Scientist: The target is the MBL fold metallo-hydrolase from Jeotgalibaca porci: PFRISFLKTLHPVPCYALEIIEITTGKKLVFTADSGYLADFVSFSKDADVLLADTNFFQGQEGHKVHMTSYEVGNIAKEAKVQKLILTHLPPSGEWEKLLEEAKEAAGDVVVQLAEKDLQIII

The starting nanobody, numbered sequentially, is: QVQLVESGGGLVQAGGSLRLSCAASRRDDSIDAMAWFRQAPGKEREFVAKIWVRTGYPTYGDSVKGRFTISRDKGKNTVYLQMDSLKPEDTAVYYCAALQIIIGPHPRGPNDYWGQGTQVTVSS

Predicted complex (target, then binder):
């Protein structure tokens, strides 16, 4: 069974991030949904096994009120001590390897990868 | 398959200490974390502690923070739970687990492994 909890995000329409806990094992997955940066994401994502984060911007555009940058999501992952970070809601311009490298630099020891079609997560 | 065998349980007075061990039958590089859970009679299984294999980073359940320490032997397939300042409420069967988080295009289902448990009894 799963327990699902919500955090309201920074977004022009009502939007909520999800915390999903697999009760038997305590495995924790967090999905930010659409959001600009919130310091609350650090506590919400604390010790998560997987963080899926809205990463629509490259480093340098911090503080946007709709989406986060690679730098912001990498820092959230590092500070929350998550084990794996998956970048989603990727920039439409492409250049996703650049985005990935920026997030890896910010994330320290956290394993970082891009979301992609047909990628599956089993917890 | 990985088999997990717990040891180190027993009877101890409140305020005392015990150290649990969990030996894995072989190394399995797909295991992401080793963990301890506990279950008292009539209660649901409760998370106690987890340690990430790759980084050694530990996490703890709220009821044991500051009193219990999870660690592992870097050269062996063994994880430990040091339990200090024990309380009667810590009385339970303690289970070791090996946990996977699988991410990929064609994943197999999770291969979580569980030990048989070791009894810890804390008398008042």
């Amino acid at each position: 069974p799963f327990r699902i909890s919500f955090l309201k995000t920074l977004h022009p329409v009502p939007c909520y991030a999800l915390e999903i806990i697999e009760i038997t094992t305590g495995k924790k997955l967090v999905f930010t949904a659409d959001s600009g940066y919130l310091a609350d994401f650090v506590s919400f994502s604390k010790d998560a096994d997987v963080l899926l984060a809205d990463t629509n911007f490259f480093q340098g555009q911090e503080g946007h009120k709709v989406h986060m940058t690679s730098y912001e999501v990498g820092n959230i992952a590092k500070e929350a001590k998550v084990q794996k970070l998956i970048l989603t809601h990727l920039p439409p311009s492409g250049e996703w390897e650049k985005l990935l490298e920026e997030a890896k630099e910010a994330a320290g020891d956290v394993v970082v990868q891009l979301a992609e079609k047909d990628l599956q997560i089993i917890i | 398959q990985v088999q997990l065998v717990e040891s180190g349980g027993g009877l101890v007075q409140a305020g005392g200490s015990l150290r649990l061990s969990c030996a894995a039958s072989r190394r399995d590089d797909s295991i992401d974390a080793m963990a301890w859970f506990r279950q008292a009679p009539g209660k649901e299984r409760e998370f106690v502690a987890k340690i990430w294999v790759r980084t050694g980073y530990p996490t703890y359940g709220d009821s044991v923070k500051g009193r219990f320490t999870i660690s592992r032997d870097k050269g062996k397939n063994t994880v430990y739970l040091q339990m200090d300042s024990l309380k009667p409420e810590d009385t339970a069967v303690y289970y070791c687990a090996a946990l996977q988080i699988i991410i990929g295009p064609h994943p197999r289902g999770p291969n979580d492994y569980w030990g048989q448990g070791t009894q810890v009894t804390v008398s008042s």

All structures and binding effects here are computed, not measured.

Would you expect I101L, G104L and P107G to destabilise the complex?

Colleague: Yes, it is likely destabilised severely. In the starting CDR3, I101 rests against target K27, D49 and I123, G104 makes a backbone hydrogen bond with target Q120, and P107 lies against target Q120 and I122. The variant has no reliable pose, so the culprit is unclear, and the start remains the incumbent.

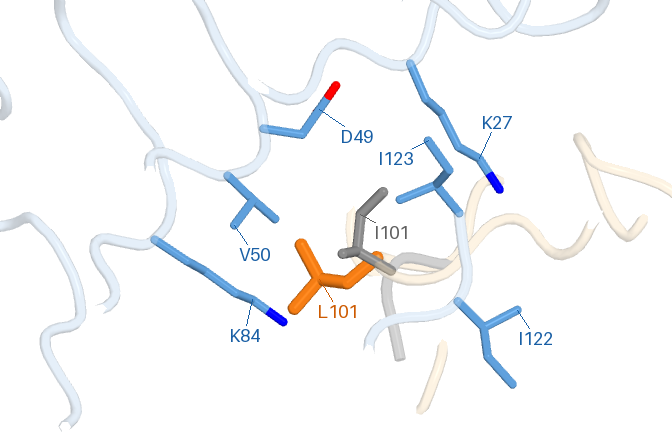
I101L overlaid on the earlier pose near target K27, D49 and I123, with the old side chain gray, the new orange and target residues blue. The close-ups each come from a single predicted structure, whose polar contacts are dashed; some don't hold up in repeat predictions, and the text doesn't count them.

Scientist: How would you characterise the impact of Y57T, I102V and G104D on the bound state?

Colleague: It is predicted to be essentially unaltered, so the incumbent stays. Binder position 57 loses target K81, while V102 and P105 gain contact with target I122 and L119, respectively. Positions 102 and 104 keep their backbone hydrogen bonds to target I122 and Q120, which may explain the tolerance.

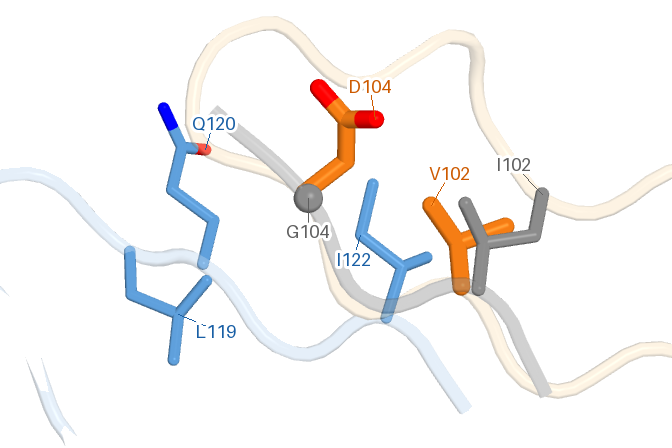
I102V and G104D with target L119, Q120 and I122.

Scientist: What do L99M, G109D and D112N do to binding?

Colleague: They are predicted to weaken it greatly, leaving no dependable pose. In the incumbent, L99 sits against target T25 and K27, G109 grazes target I122, and D112 forms a salt bridge with that K27. Neutral asparagine cannot preserve the charge pair, one possible cause.

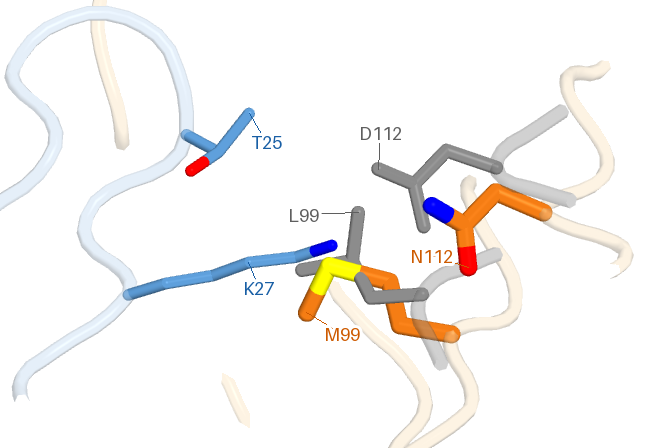
L99M and D112N with target T25 and K27.

Scientist: If we make K50D and R108F, do we lose affinity?

Colleague: Yes, predicted affinity falls sharply, and no convincing pose emerges. The binder's R108 only brushes target I122, but its K50, in CDR2, forms a salt bridge with target D49. I suspect the charge reversal, which would set two carboxylates together.

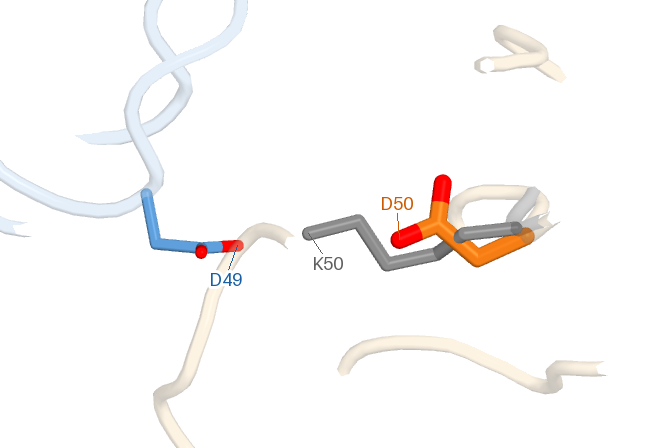
K50D overlaid on the earlier pose beside target D49.

Scientist: Would you expect Y57H and I102R to destabilise the complex?

Colleague: No, it is likely stabilised, and this becomes the incumbent. H57 keeps tyrosine's contact with target K81 and adds a hydrogen bond to target D47. Binder W52 now also touches that aspartate and hydrogen-bonds to target D49, while R102 retains the backbone bond to target I122. Better pairing with the acidic patch may contribute.

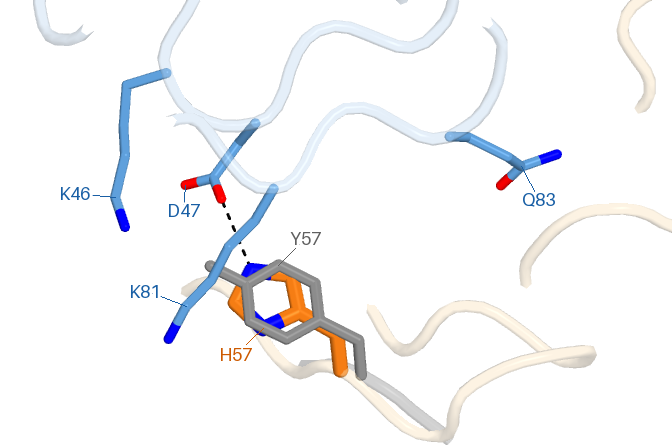
Y57H with target D47, K81 and Q83.

Scientist: How do P58T and G109P affect the bound state?

Colleague: The model has it stabilised, so both carry forward. The contacts hardly explain why: binder position 58 stays clear of the target, and 109 still just skims target I122. Binder T59 gains a hydrogen bond to target D47, but binder D32 loses its salt bridge with target K84. Proline might usefully stiffen CDR3.

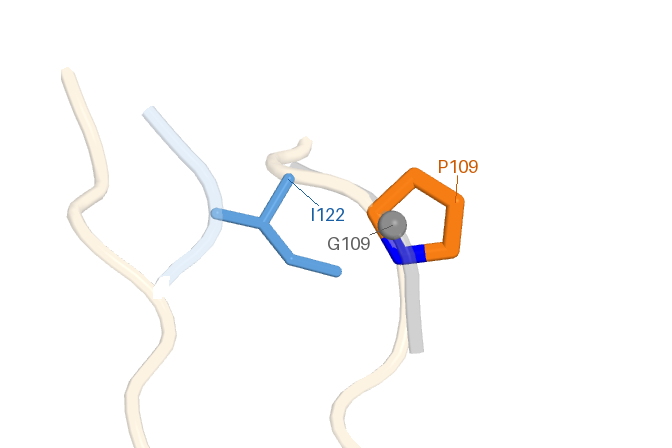
G109P beside target I122.

Scientist: What do R54K and I103P do to binding?

Colleague: Predicted binding weakens drastically, with no trustworthy pose. The incumbent's R54 hydrogen-bonds to the backbone of target Q83 and D109, and its I103 nestles against target K84, L119 and I121. Lysine offers fewer hydrogen-bond donors, and proline could distort the paired backbone around 103.

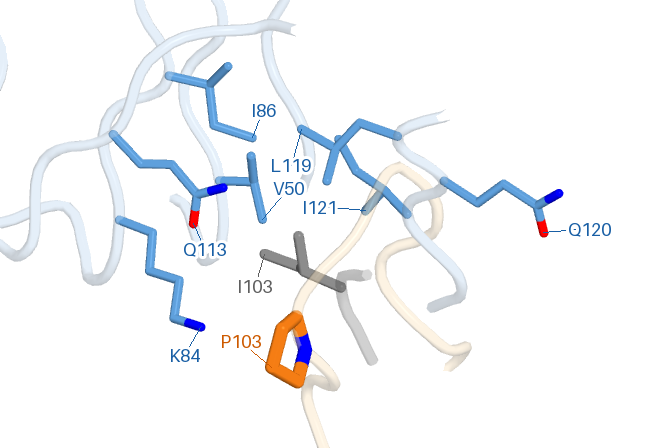
I103P overlaid on the earlier pose near target K84, L119 and I121.

Scientist: If we make T59G and G104E, do we lose affinity?

Colleague: Yes, a large loss is expected. Glycine removes the hydroxyl at binder position 59, and the hydrogen bond to target D47 disappears. E104 keeps its backbone bond to target Q120. Since aspartate at 104 appeared tolerable earlier, I lean towards blaming T59G, though neither replacement is isolated.

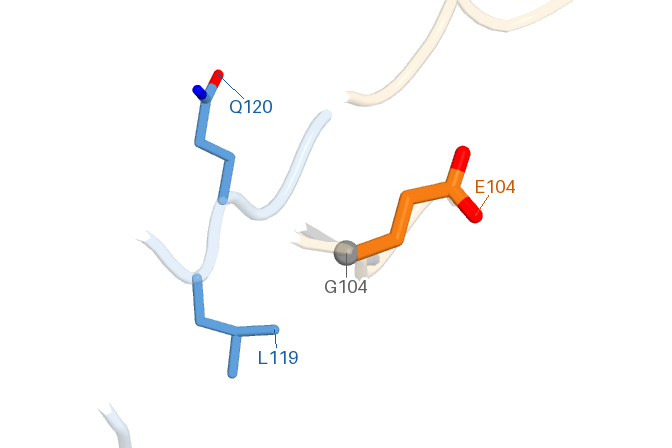
G104E with target L119 and Q120.

Scientist: Would you expect R54V, T55P and G104R to destabilise the complex?

Colleague: Yes, it is likely much less stable. V54 has a backbone bond to target Q83 but gives up arginine's contacts with target D109 and V111. P55 leans on that D109, and R104 keeps the bond to target Q120. Valine may simply be too short and nonpolar to replace the arginine.

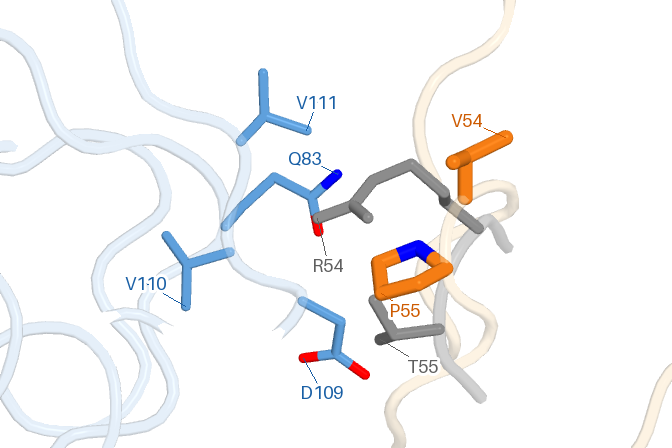
R54V and T55P with target Q83, D109 and V111.

Scientist: How would you characterise the impact of I103W and P109M on the bound state?

Colleague: It is predicted to be destabilised. W103 still meets target K84 and I121 but loses L119, suggesting that the bulky ring fits less well. New contacts, from M109 to target I122 and from binder W114 to target T24, apparently do not compensate.

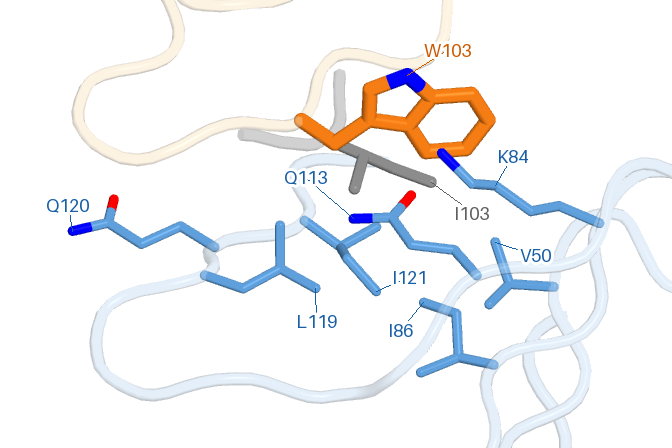
I103W with target K84, L119 and I121.

Scientist: What do K50T and D112Y do to binding?

Colleague: They weaken it severely in the prediction, and no credible pose remains. Together they remove the charges behind the incumbent's salt bridges to target D49 and K27, a plausible explanation, although their shares cannot be separated.

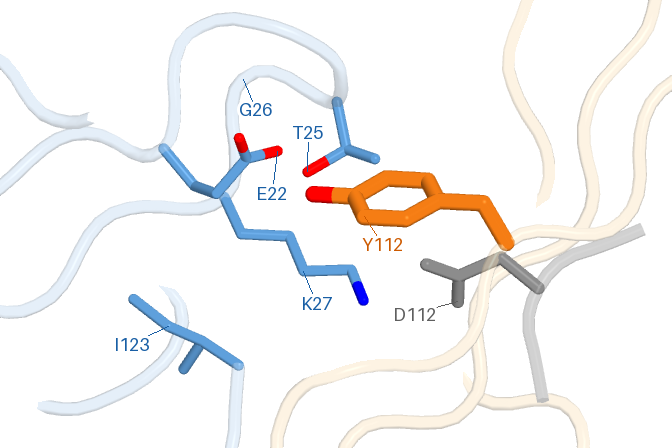
D112Y overlaid on the earlier pose near target T25 and K27.

Scientist: If we make R102I and P109N, do we lose affinity?

Colleague: Yes, computed affinity falls. I102 keeps the backbone bond to target I122 and even adds packing there, while N109 stays as peripheral as proline. The contacts do not account for the loss, though both replacements remove residues introduced in favourable rounds.

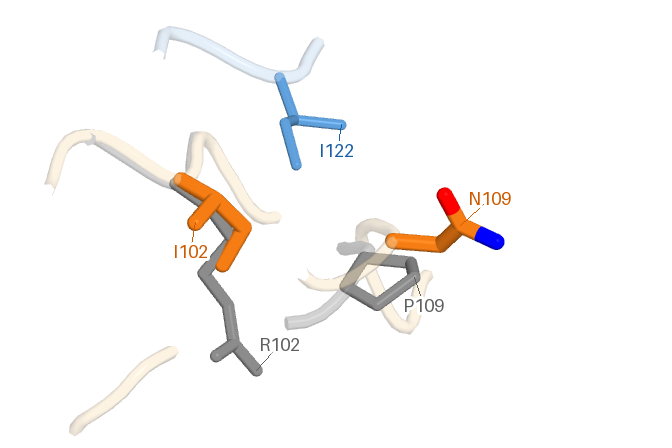
R102I and P109N beside target I122.

Scientist: Would you expect W52S, P105N and P107T to destabilise the complex?

Colleague: Yes, probably severely, and the pose becomes uncertain. The incumbent's W52 covers target D47 and Q83 and hydrogen-bonds to D49, a span serine is unlikely to match. Its P107 rests on target Q120 and I122, with P105 at the fringe, and losing both prolines could loosen CDR3.

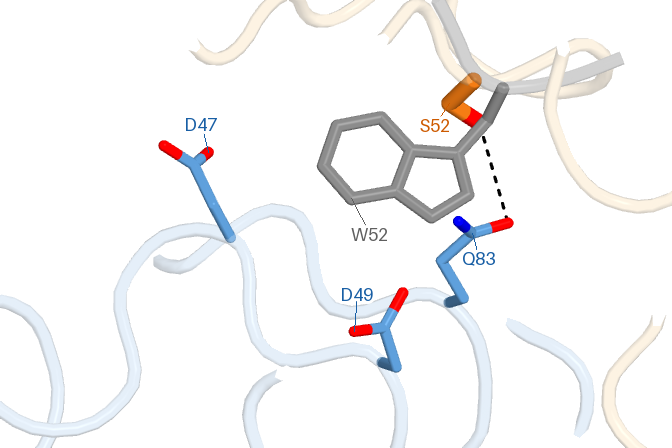
W52S with target D47, D49 and Q83.

Scientist: What is the impact of K50Y and I103E on the bound state?

Colleague: It is predicted to be strongly destabilised, without a well-defined pose. Tyrosine cannot reproduce the salt bridge to target D49, and glutamate would put a charge where isoleucine meets the hydrophobic target L119 and I121. Either could be responsible.

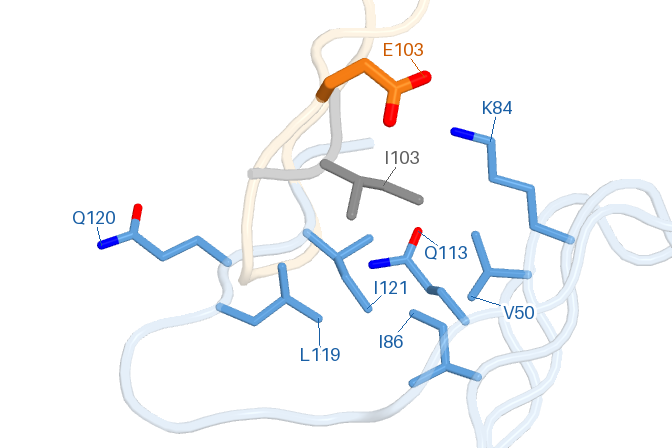
I103E overlaid on the earlier pose near target K84, L119 and I121.

Scientist: What do T55N, I101V and N111Q do to binding?

Colleague: They are predicted to strengthen it, giving a new incumbent. Where threonine only grazed target Q83 and D109, N55 hydrogen-bonds to both, and binder R54 adds another bond to Q83. V101 keeps target D49 and I123 but loses K27, and binder position 111 still makes no lasting contact. The richer polar network seems the likeliest contributor.

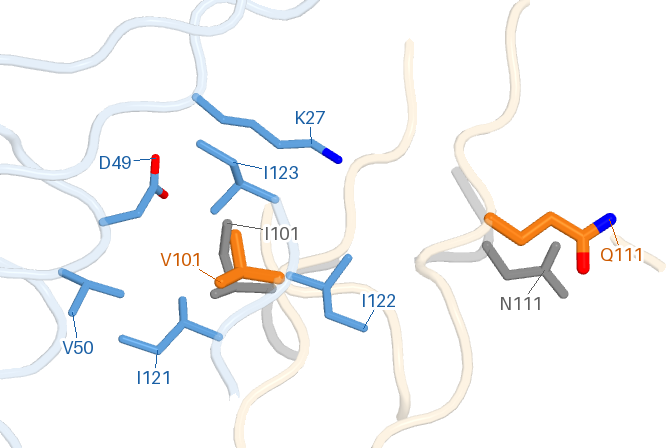
I101V and N111Q with target K27, D49 and I123.

Scientist: If we make L99I, P109R and P110T, do we lose affinity?

Colleague: Yes, the predicted drop is large. I99 keeps target K27 but loses T25. R109 remains marginal, and T110 touches target I122 and I123 as proline did. Such modest contact changes explain little; a more flexible loop might matter.

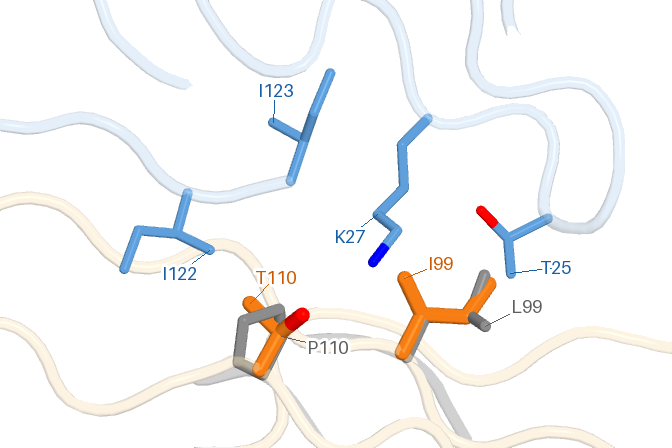
P110T and L99I with target T25, K27, I122 and I123.

Scientist: Would you expect R54G, G104V and D112I to destabilise the complex?

Colleague: Yes, it is likely destabilised greatly, and the model settles on no pose. Glycine removes the arginine side chain that reaches target Q83, D109 and V111, and isoleucine cannot form the salt bridge to target K27. Whether V104 keeps glycine's bond to target Q120 is unknown.

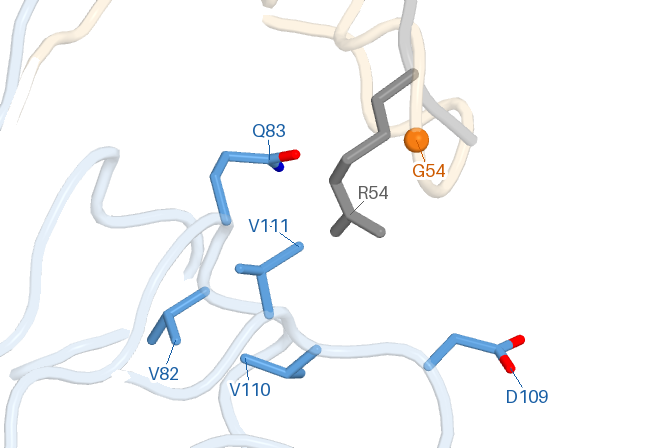
R54G with target Q83, D109 and V111.

Scientist: Which design is best overall?

Colleague: The incumbent carrying T55N, Y57H, P58T, I101V, I102R, G109P and N111Q. It has a confidently modelled interface and is predicted to bind far better than the start: QVQLVESGGGLVQAGGSLRLSCAASRRDDSIDAMAWFRQAPGKEREFVAKIWVRNGHTTYGDSVKGRFTISRDKGKNTVYLQMDSLKPEDTAVYYCAALQVRIGPHPRPPQDYWGQGTQVTVSS

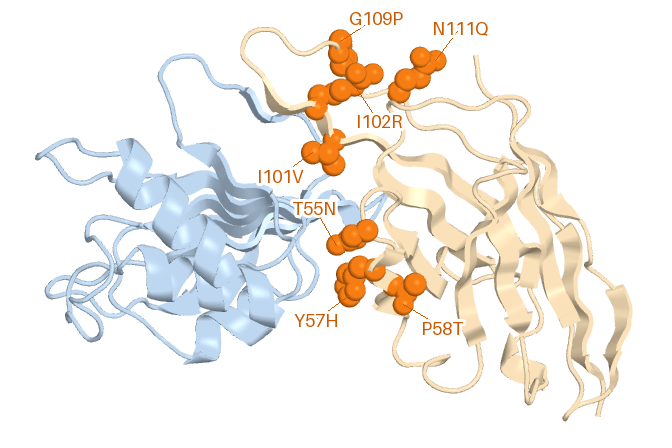
The final complex, with the target pale blue, the binder pale orange and changed side chains as orange spheres.

Scientist: What does this target want from a binder?

Colleague: The predictions favour a CDR3 whose backbone pairs with target Q120 and I122 through positions 104 and 102. Around that, they favour aliphatic side chains at binder positions 99, 101 and 103, especially isoleucine at 103, along with arginine at 102 and prolines at 107, 109 and 110. Complementary charges seem important: binder K50 for target D49, and binder D112 for target K27. In CDR2, the preference is for hydrogen-bonding side chains, with W52, H57 and T59 facing target D47 and D49, and R54 and N55 facing target Q83 and D109.

The predictions argue against removing either salt bridge, shrinking binder W52, R54 or T59, or putting proline, glutamate or tryptophan at 103. Every round combines replacements, so each single-position preference remains an inference.